Researcher: The target is neocarzinostatin: MQRNSVRALCVLGGATAVATALAFPQIAAASPSPSISATPSTGLTDGTVVTATVNGFTAGGTVQVSECAIPSAGLIVCDKSQVARITTDATGSASTTVTARKSFTGYTLDGTQWGPVDCPTVPGGCLIGAVDQPVTVHVGVPISFQ

The starting antibody Fv, numbered sequentially along each chain, is: VH: EVQLVESGGGLVQPGGSLRLSCAASGFNLDGYNIHWVRQAPGKGLEWVGWIVALTKVIDYADSVKGRFTISADTSKNTAYLQMNSLRAEDTAVYYCARINEITSYWGQGTLVTVSS VL: DIQMTQSPSSLSASVGDRVTITCRASQDINIWLAWYQQKPGKAPKLLIYSASRLQSGVPSRFSGSGSGTDFTLTISSLQPEDFATYYCQQYDDNRATFGQGTKVEIK

Predicted starting complex, target first:
Amino acid sequence: MQRNSVRALCVLGGATAVATALAFPQIAAASPSPSISATPSTGLTDGTVVTATVNGFTAGGTVQVSECAIPSAGLIVCDKSQVARITTDATGSASTTVTARKSFTGYTLDGTQWGPVDCPTVPGGCLIGAVDQPVTVHVGVPISFQ
Amino acid sequence: EVQLVESGGGLVQPGGSLRLSCAASGFNLDGYNIHWVRQAPGKGLEWVGWIVALTKVIDYADSVKGRFTISADTSKNTAYLQMNSLRAEDTAVYYCARINEITSYWGQGTLVTVSS
Amino acid sequence: DIQMTQSPSSLSASVGDRVTITCRASQDINIWLAWYQQKPGKAPKLLIYSASRLQSGVPSRFSGSGSGTDFTLTISSLQPEDFATYYCQQYDDNRATFGQGTKVEIK
Repeated sequence: MQRNSVRALCVLGGATAVATALAFPQIAAASPSPSISATPSTGLTDGTVVTATVNGFTAGGTVQVSECAIPSAGLIVCDKSQVARITTDATGSASTTVTARKSFTGYTLDGTQWGPVDCPTVPGGCLIGAVDQPVTVHVGVPISFQ
Repeated sequence: EVQLVESGGGLVQPGGSLRLSCAASGFNLDGYNIHWVRQAPGKGLEWVGWIVALTKVIDYADSVKGRFTISADTSKNTAYLQMNSLRAEDTAVYYCARINEITSYWGQGTLVTVSS
Repeated sequence: DIQMTQSPSSLSASVGDRVTITCRASQDINIWLAWYQQKPGKAPKLLIYSASRLQSGVPSRFSGSGSGTDFTLTISSLQPEDFATYYCQQYDDNRATFGQGTKVEIK
């Protein structure tokens, strides 16, 4: 059990009872590593607001969430005009919104302008991405437009 | 903390098959580009192919297209290279790598020898 | 496929020499080029990305330049630990092709 969860104490008469049934609300069925999900993620139109949820990041850390694409073999490019900056909770989790666009200007992870991204035509489509600060981890979840 | 470990290399006869594994730790595969790169003994690096596990975009070098298949199992955090119809010129150390423009993480490599 | 041609194939130089390695792409790849160093028995190490940006922890004697089709890696003052093979790699398309390599030997 990873715990993390529940403690109850009751004590009287020189005896101490410790409830060890901890409710650890952070249980991952698959992986405790950093991850992201998005709702909705399919059937989007230009301007759809997507709820993005990150998990497994450094607790209390800063995470940037934005729309991204992978236009070539060595590049991940992201929209800098609509970056959500969020701070994770004690479990490394947070939620925010991102407005999904069919097109945007893409910037590399180091901030260099790459060029225009067109989600219907870029290989693999677009995704909602999250990076920690300083960048050591990036994750993504695909999105698709009508 | 990020690690990639290749396994499954060995000696195989021409025309045979082998499956290589690339086990990842310290990150989830499902948001990253995984490349396969090989290096024949005494030769340079040759890109073999890649997968974005998240979007299932896959591409291959012409020299292996039709014979090699790249896949990933995100539940095992592992990428695979299935090699069929192996030829002597496929003899190489095979690396898997997580690459973007500002970082690259490589495994130690696994040797595949294709010989009669 | 975008072809990457390195020159020279090999060179010998003394400690302290300025070393220049060139890489030519068969088509315009903008600045989407990396330089790697590989020592015997080791995996490649990224030195330069985006043609001219130095990777964290790489000594400042390494520098890169160029755009379009012609690119250069320079080692301003060769050190004994720089004995290695150097590769350029383009990443402008879905294929991450490498140059054939340049072996640098210390005299």

Modeller: Every structure and binding outcome here is a computational prediction, not an assay result.

Researcher: How does heavy N28->Y affect the bound state?

Modeller: The predicted bound state is about as stable, so the starting sequence remains the working design. Tyrosine trades a hydrogen bond to the target P34 backbone for packing against target S33, P34 and S35.

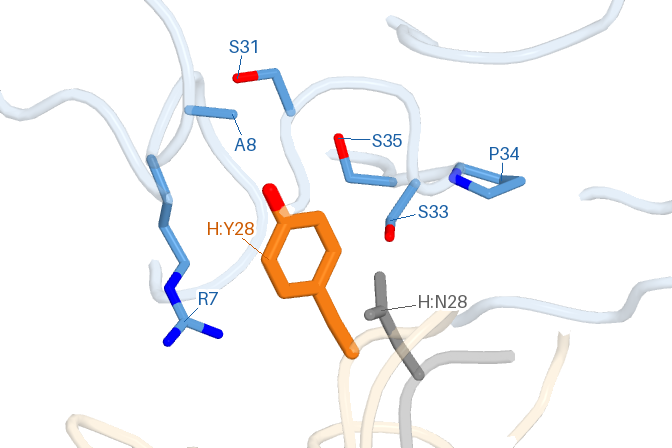
Heavy N28->Y near target S33, P34 and S35, with the old side chain gray, the new one orange and target residues blue. Dashes in these pictures mark polar contacts in a single prediction; the text follows the consensus of the predictions, so the two can differ.

Researcher: What happens to binding with light D93->R?

Modeller: Predicted binding stays put, and aspartate remains. The backbone hydrogen bond with target A73 disappears at no evident cost, and arginine only grazes target S72 and A73.

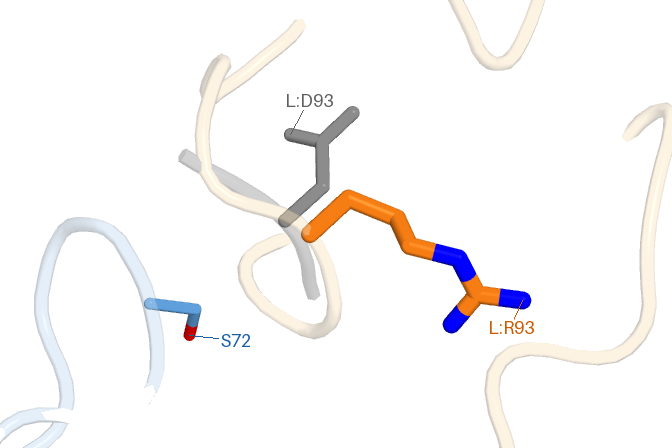
Light D93->R beside target S72.

Researcher: Does the antibody bind better with heavy T55->Y + light N94->M?

Modeller: No, it is predicted to bind about the same, so neither is kept. Tyrosine extends threonine's contact with target G124 to I70, L127 and P142. Methionine rests against target S72 and P123, which asparagine only brushes. Contacts with target P34 and D110 are lost elsewhere, perhaps offsetting the added packing.

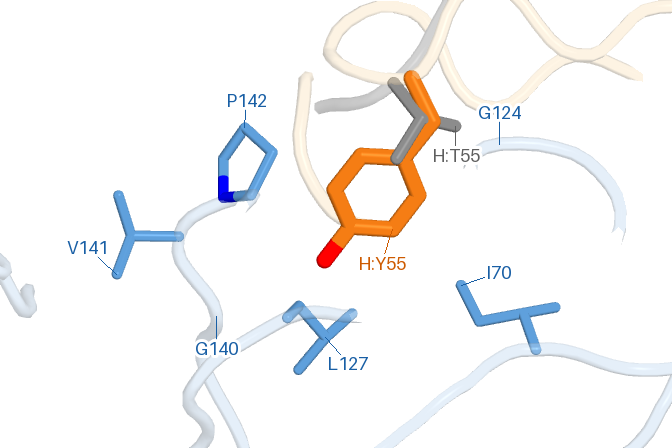
Heavy T55->Y among target I70, G124, L127 and P142.

Researcher: Would you expect heavy N28->S + light R53->Y to help engagement?

Modeller: No, I expect it to hinder engagement severely, and the candidate is dropped. Heavy N28 hydrogen-bonds to the target P34 backbone, while light R53 makes a salt bridge with target D110 and a hydrogen bond to T112. The mutant has no reliable pose. Losing the salt bridge is a plausible cause, but this pair cannot separate the mutations.

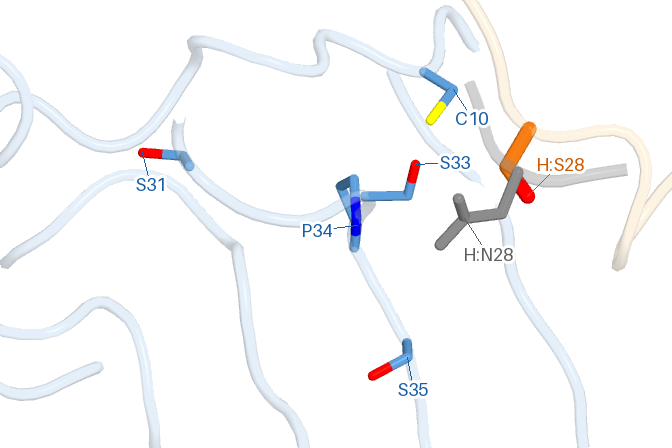
Heavy N28->S near target S33, P34 and S35.

Researcher: What is the expected affinity change for heavy E101->D + light N94->Q?

Modeller: None to speak of is predicted, so the working design stands. The shorter aspartate keeps the hydrogen bonds to target G74 and L109, but loses packing on T108 and sits near the like charge of D110. Glutamine adds a hydrogen bond to the target P71 backbone and packs against P123. These effects may cancel.

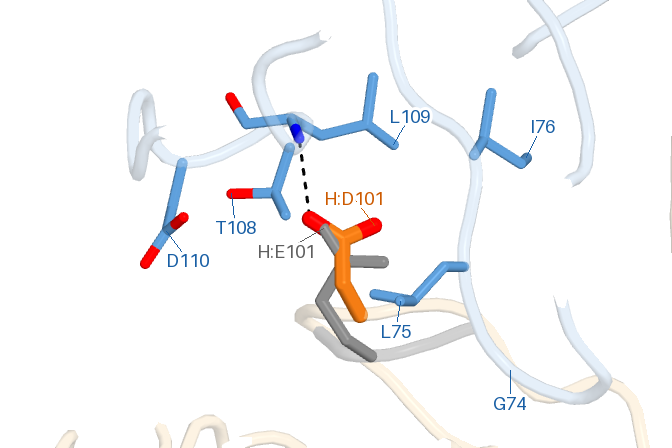
Heavy E101->D with target G74, L75, T108, L109 and D110.

Researcher: Which direction does binding move with light Y91->V?

Modeller: Upward in the prediction, and this becomes the working design. Both residues hydrogen-bond through their backbone to target S72 and lie against G74 and L75, so the contacts don't explain the gain. A smaller side chain may simply fit this loop more comfortably.

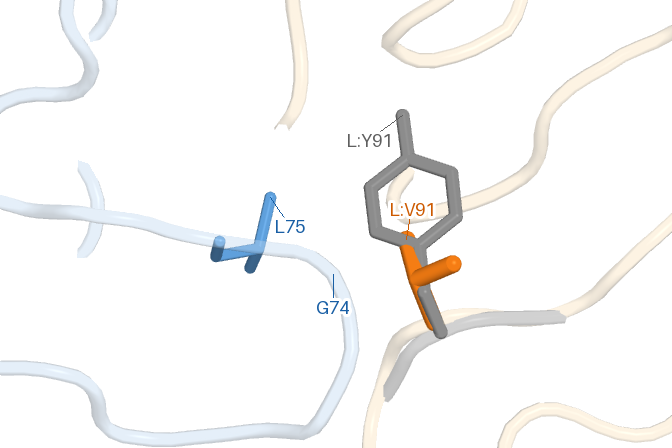
Light Y91->V beside target G74 and L75.

Researcher: How would you characterise the impact of heavy H35->Y?

Modeller: The modelled bound state is destabilised, so histidine stays. Tyrosine keeps the contacts with target A73 and adds a hydrogen bond to the G74 backbone. However, heavy W50 loses target I70, and light D93 loses its bond to target A73. The larger ring may displace its neighbours.

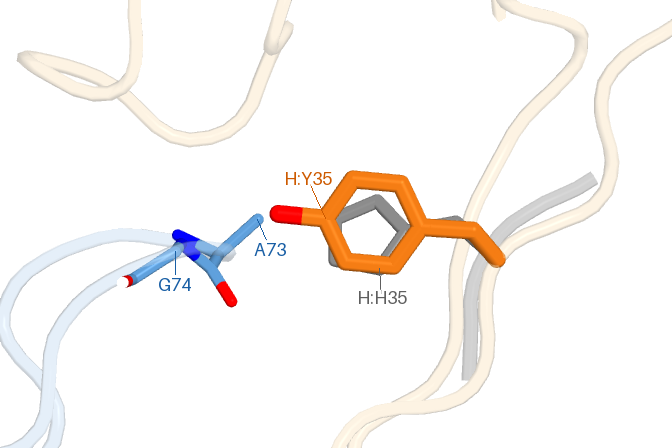
Heavy H35->Y beside target A73 and G74.

Researcher: Suppose light Y49->E is introduced. What happens to binding?

Modeller: Predicted binding decreases sharply, and the mutation is discarded. This framework tyrosine lies against target D110, and with glutamate no dependable pose emerges. Placing one carboxylate beside another probably causes repulsion.

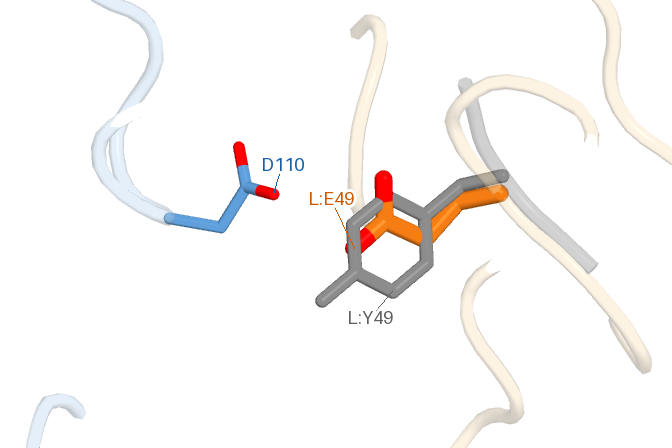
Light Y49->E, overlaid on the earlier design's pose, beside target D110.

Researcher: Is binding better with heavy N28->R + heavy L54->Q?

Modeller: No, computed binding is about the same, and neither carries forward. Arginine swaps the hydrogen bond to target P34 for contact with S33. Glutamine keeps leucine's contact with target P142 but loses G140. Both positions seem fairly tolerant.

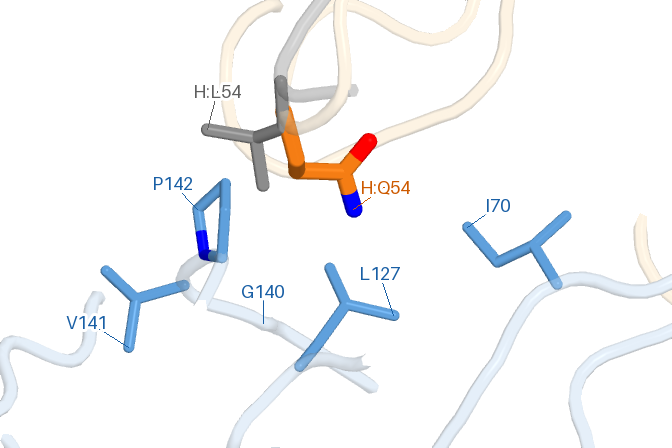
Heavy L54->Q near target G140, V141 and P142.

Researcher: Would you expect heavy G31->I + light D93->N to help engagement?

Modeller: Yes, I expect it to help greatly, and both join the working design. Glycine scarcely reaches target H138, whereas isoleucine packs against I76, L127, H138, V139 and G140. Neighbouring heavy D30 gains contacts with target V139 and G140. Light N93 keeps the backbone bond with target A73, although heavy H35 loses its own bond there. Covering a largely hydrophobic patch is the likelier explanation, but neither mutation is tested alone.

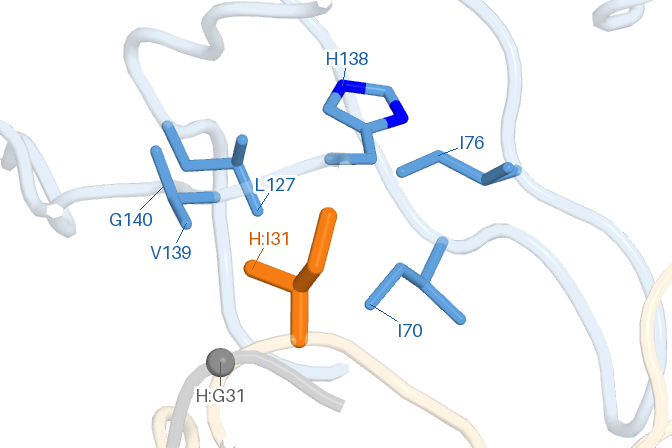
Heavy G31->I among target I76, L127, H138, V139 and G140.

Researcher: What affinity change is expected for light R95->S?

Modeller: Essentially none is predicted, so arginine stays. Both side chains merely skim target A73. Heavy D30 loses its new contacts and heavy I31 loses target G140, suggesting those particular interactions are dispensable.

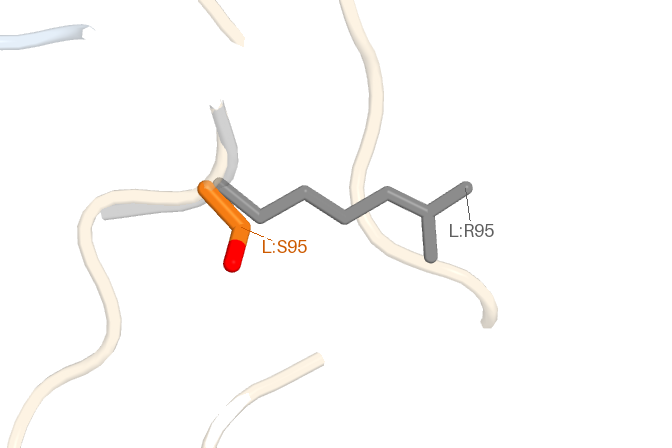
Light R95->S, with no target residue close enough to be drawn.

Researcher: Which way does binding move with light R53->F?

Modeller: Steeply downward in the prediction, so arginine is retained. Phenylalanine can supply neither the salt bridge to target D110 nor the hydrogen bond to T112, and the candidate finds no convincing pose. This single mutation suggests that losing arginine could also account for the earlier result with light R53->Y.

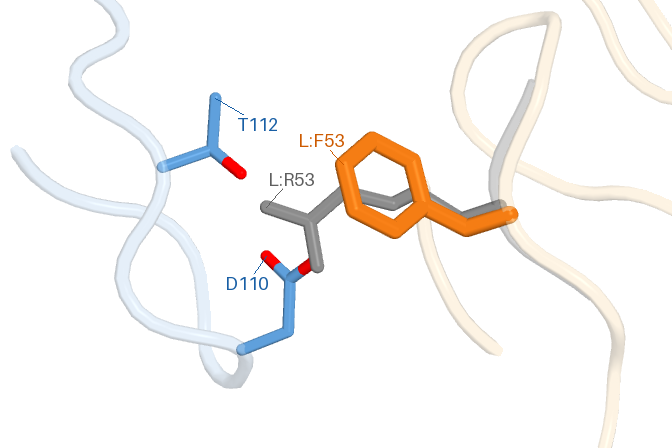
Light R53->F, overlaid on the earlier design's pose, near target D110 and T112.

Researcher: What does heavy N33->Q do to the bound state?

Modeller: The modelled bound state is stabilised, and glutamine enters the working design. By this stage asparagine makes only glancing contact with the target loop. Glutamine packs against target A73 and G74 and hydrogen-bonds to the backbone of G74 and L75. Its extra methylene apparently brings the amide within reach.

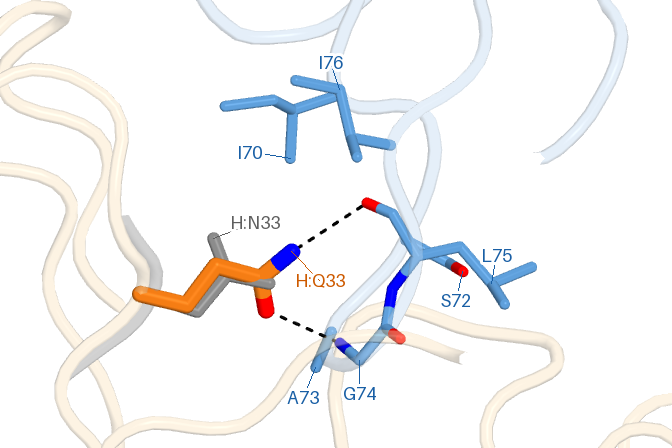
Heavy N33->Q beside target A73, G74 and L75.

Researcher: And what happens to binding with heavy Q33->L?

Modeller: Predicted binding decreases, so glutamine stays. Leucine touches target I70 and A73, but its side chain cannot hydrogen-bond to G74 or L75. Heavy W50 also loses target I70 and S72. Taken together, the three residues suggest that this position needs both reach and polarity.

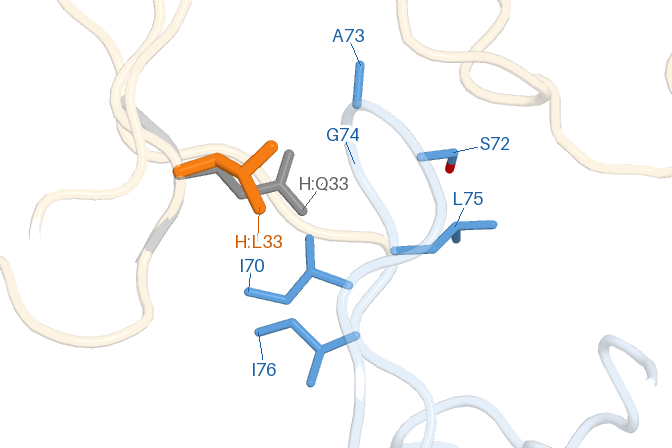
Heavy Q33->L near target I70, A73, G74 and L75.

Researcher: Does the antibody bind better with light W32->G?

Modeller: No, it is predicted to bind far worse, and tryptophan is kept. The indole spreads across target L75, T108, T112, Q113 and W114, while glycine makes no lasting contact. Light V91 also loses target A73 and L75, so the ring probably supports nearby packing as well.

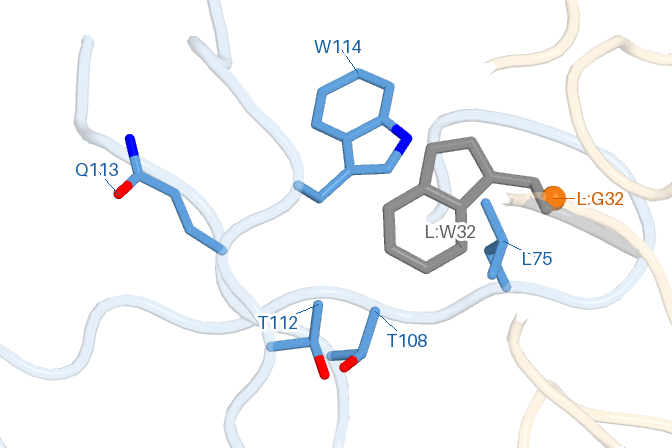
Light W32->G with target L75, T108, T112, Q113 and W114.

Researcher: Would you expect light Y49->H + light N93->S to help engagement?

Modeller: No, predicted engagement seems unaffected, and neither is adopted. Histidine contacts target L75 in place of D110, while serine preserves the backbone bond with target A73. Tyrosine thus looks replaceable at light 49, which fits charge being the trouble with glutamate.

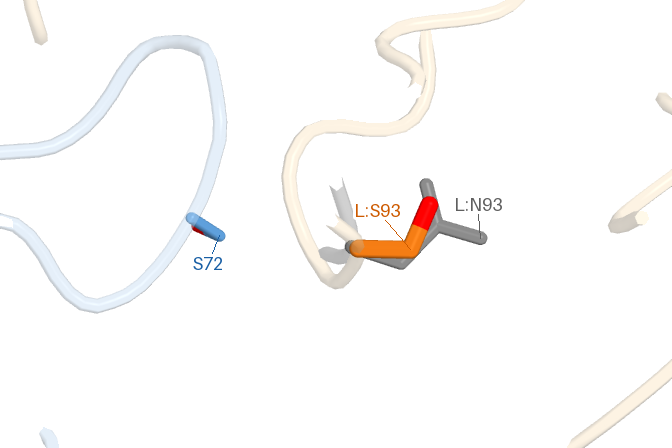
Light N93->S beside target S72.

Researcher: Which design is best overall?

Modeller: The one carrying heavy G31->I + heavy N33->Q + light Y91->V + light D93->N. It is predicted to bind far better than the start, with a confidently modelled interface. Its sequence is: VH: EVQLVESGGGLVQPGGSLRLSCAASGFNLDIYQIHWVRQAPGKGLEWVGWIVALTKVIDYADSVKGRFTISADTSKNTAYLQMNSLRAEDTAVYYCARINEITSYWGQGTLVTVSS VL: DIQMTQSPSSLSASVGDRVTITCRASQDINIWLAWYQQKPGKAPKLLIYSASRLQSGVPSRFSGSGSGTDFTLTISSLQPEDFATYYCQQVDNNRATFGQGTKVEIK

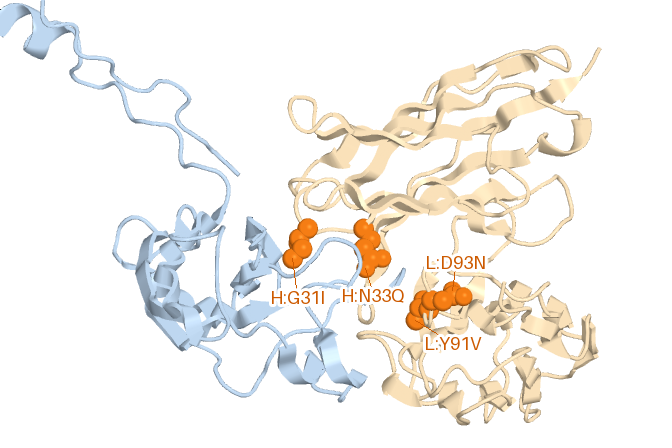
The whole final complex, with the target pale blue, the binder pale orange and side chains that differ from the start as orange spheres.

Researcher: So what does this target want from a binder?

Modeller: The predictions favor hydrogen bonds and a snug fit around the target loop from S72 to I76. That means glutamine at heavy 33, compact valine at light 91 and the broad ring of light W32, supported by heavy W50 and heavy E101. They favor a positive partner for target D110, supplied by light R53. Hydrophobic heavy I31 against target L127 and H138 to G140 also looks valuable, although its gain comes paired with light D93->N.

They disfavor an acid at light 49, an aromatic replacement for light R53, stripping the side chain from light W32, tyrosine at heavy 35 and leucine at heavy 33. Extra contacts alone are no guarantee, as the candidates with tyrosine at heavy 28 or heavy 55 add packing without improving predicted binding.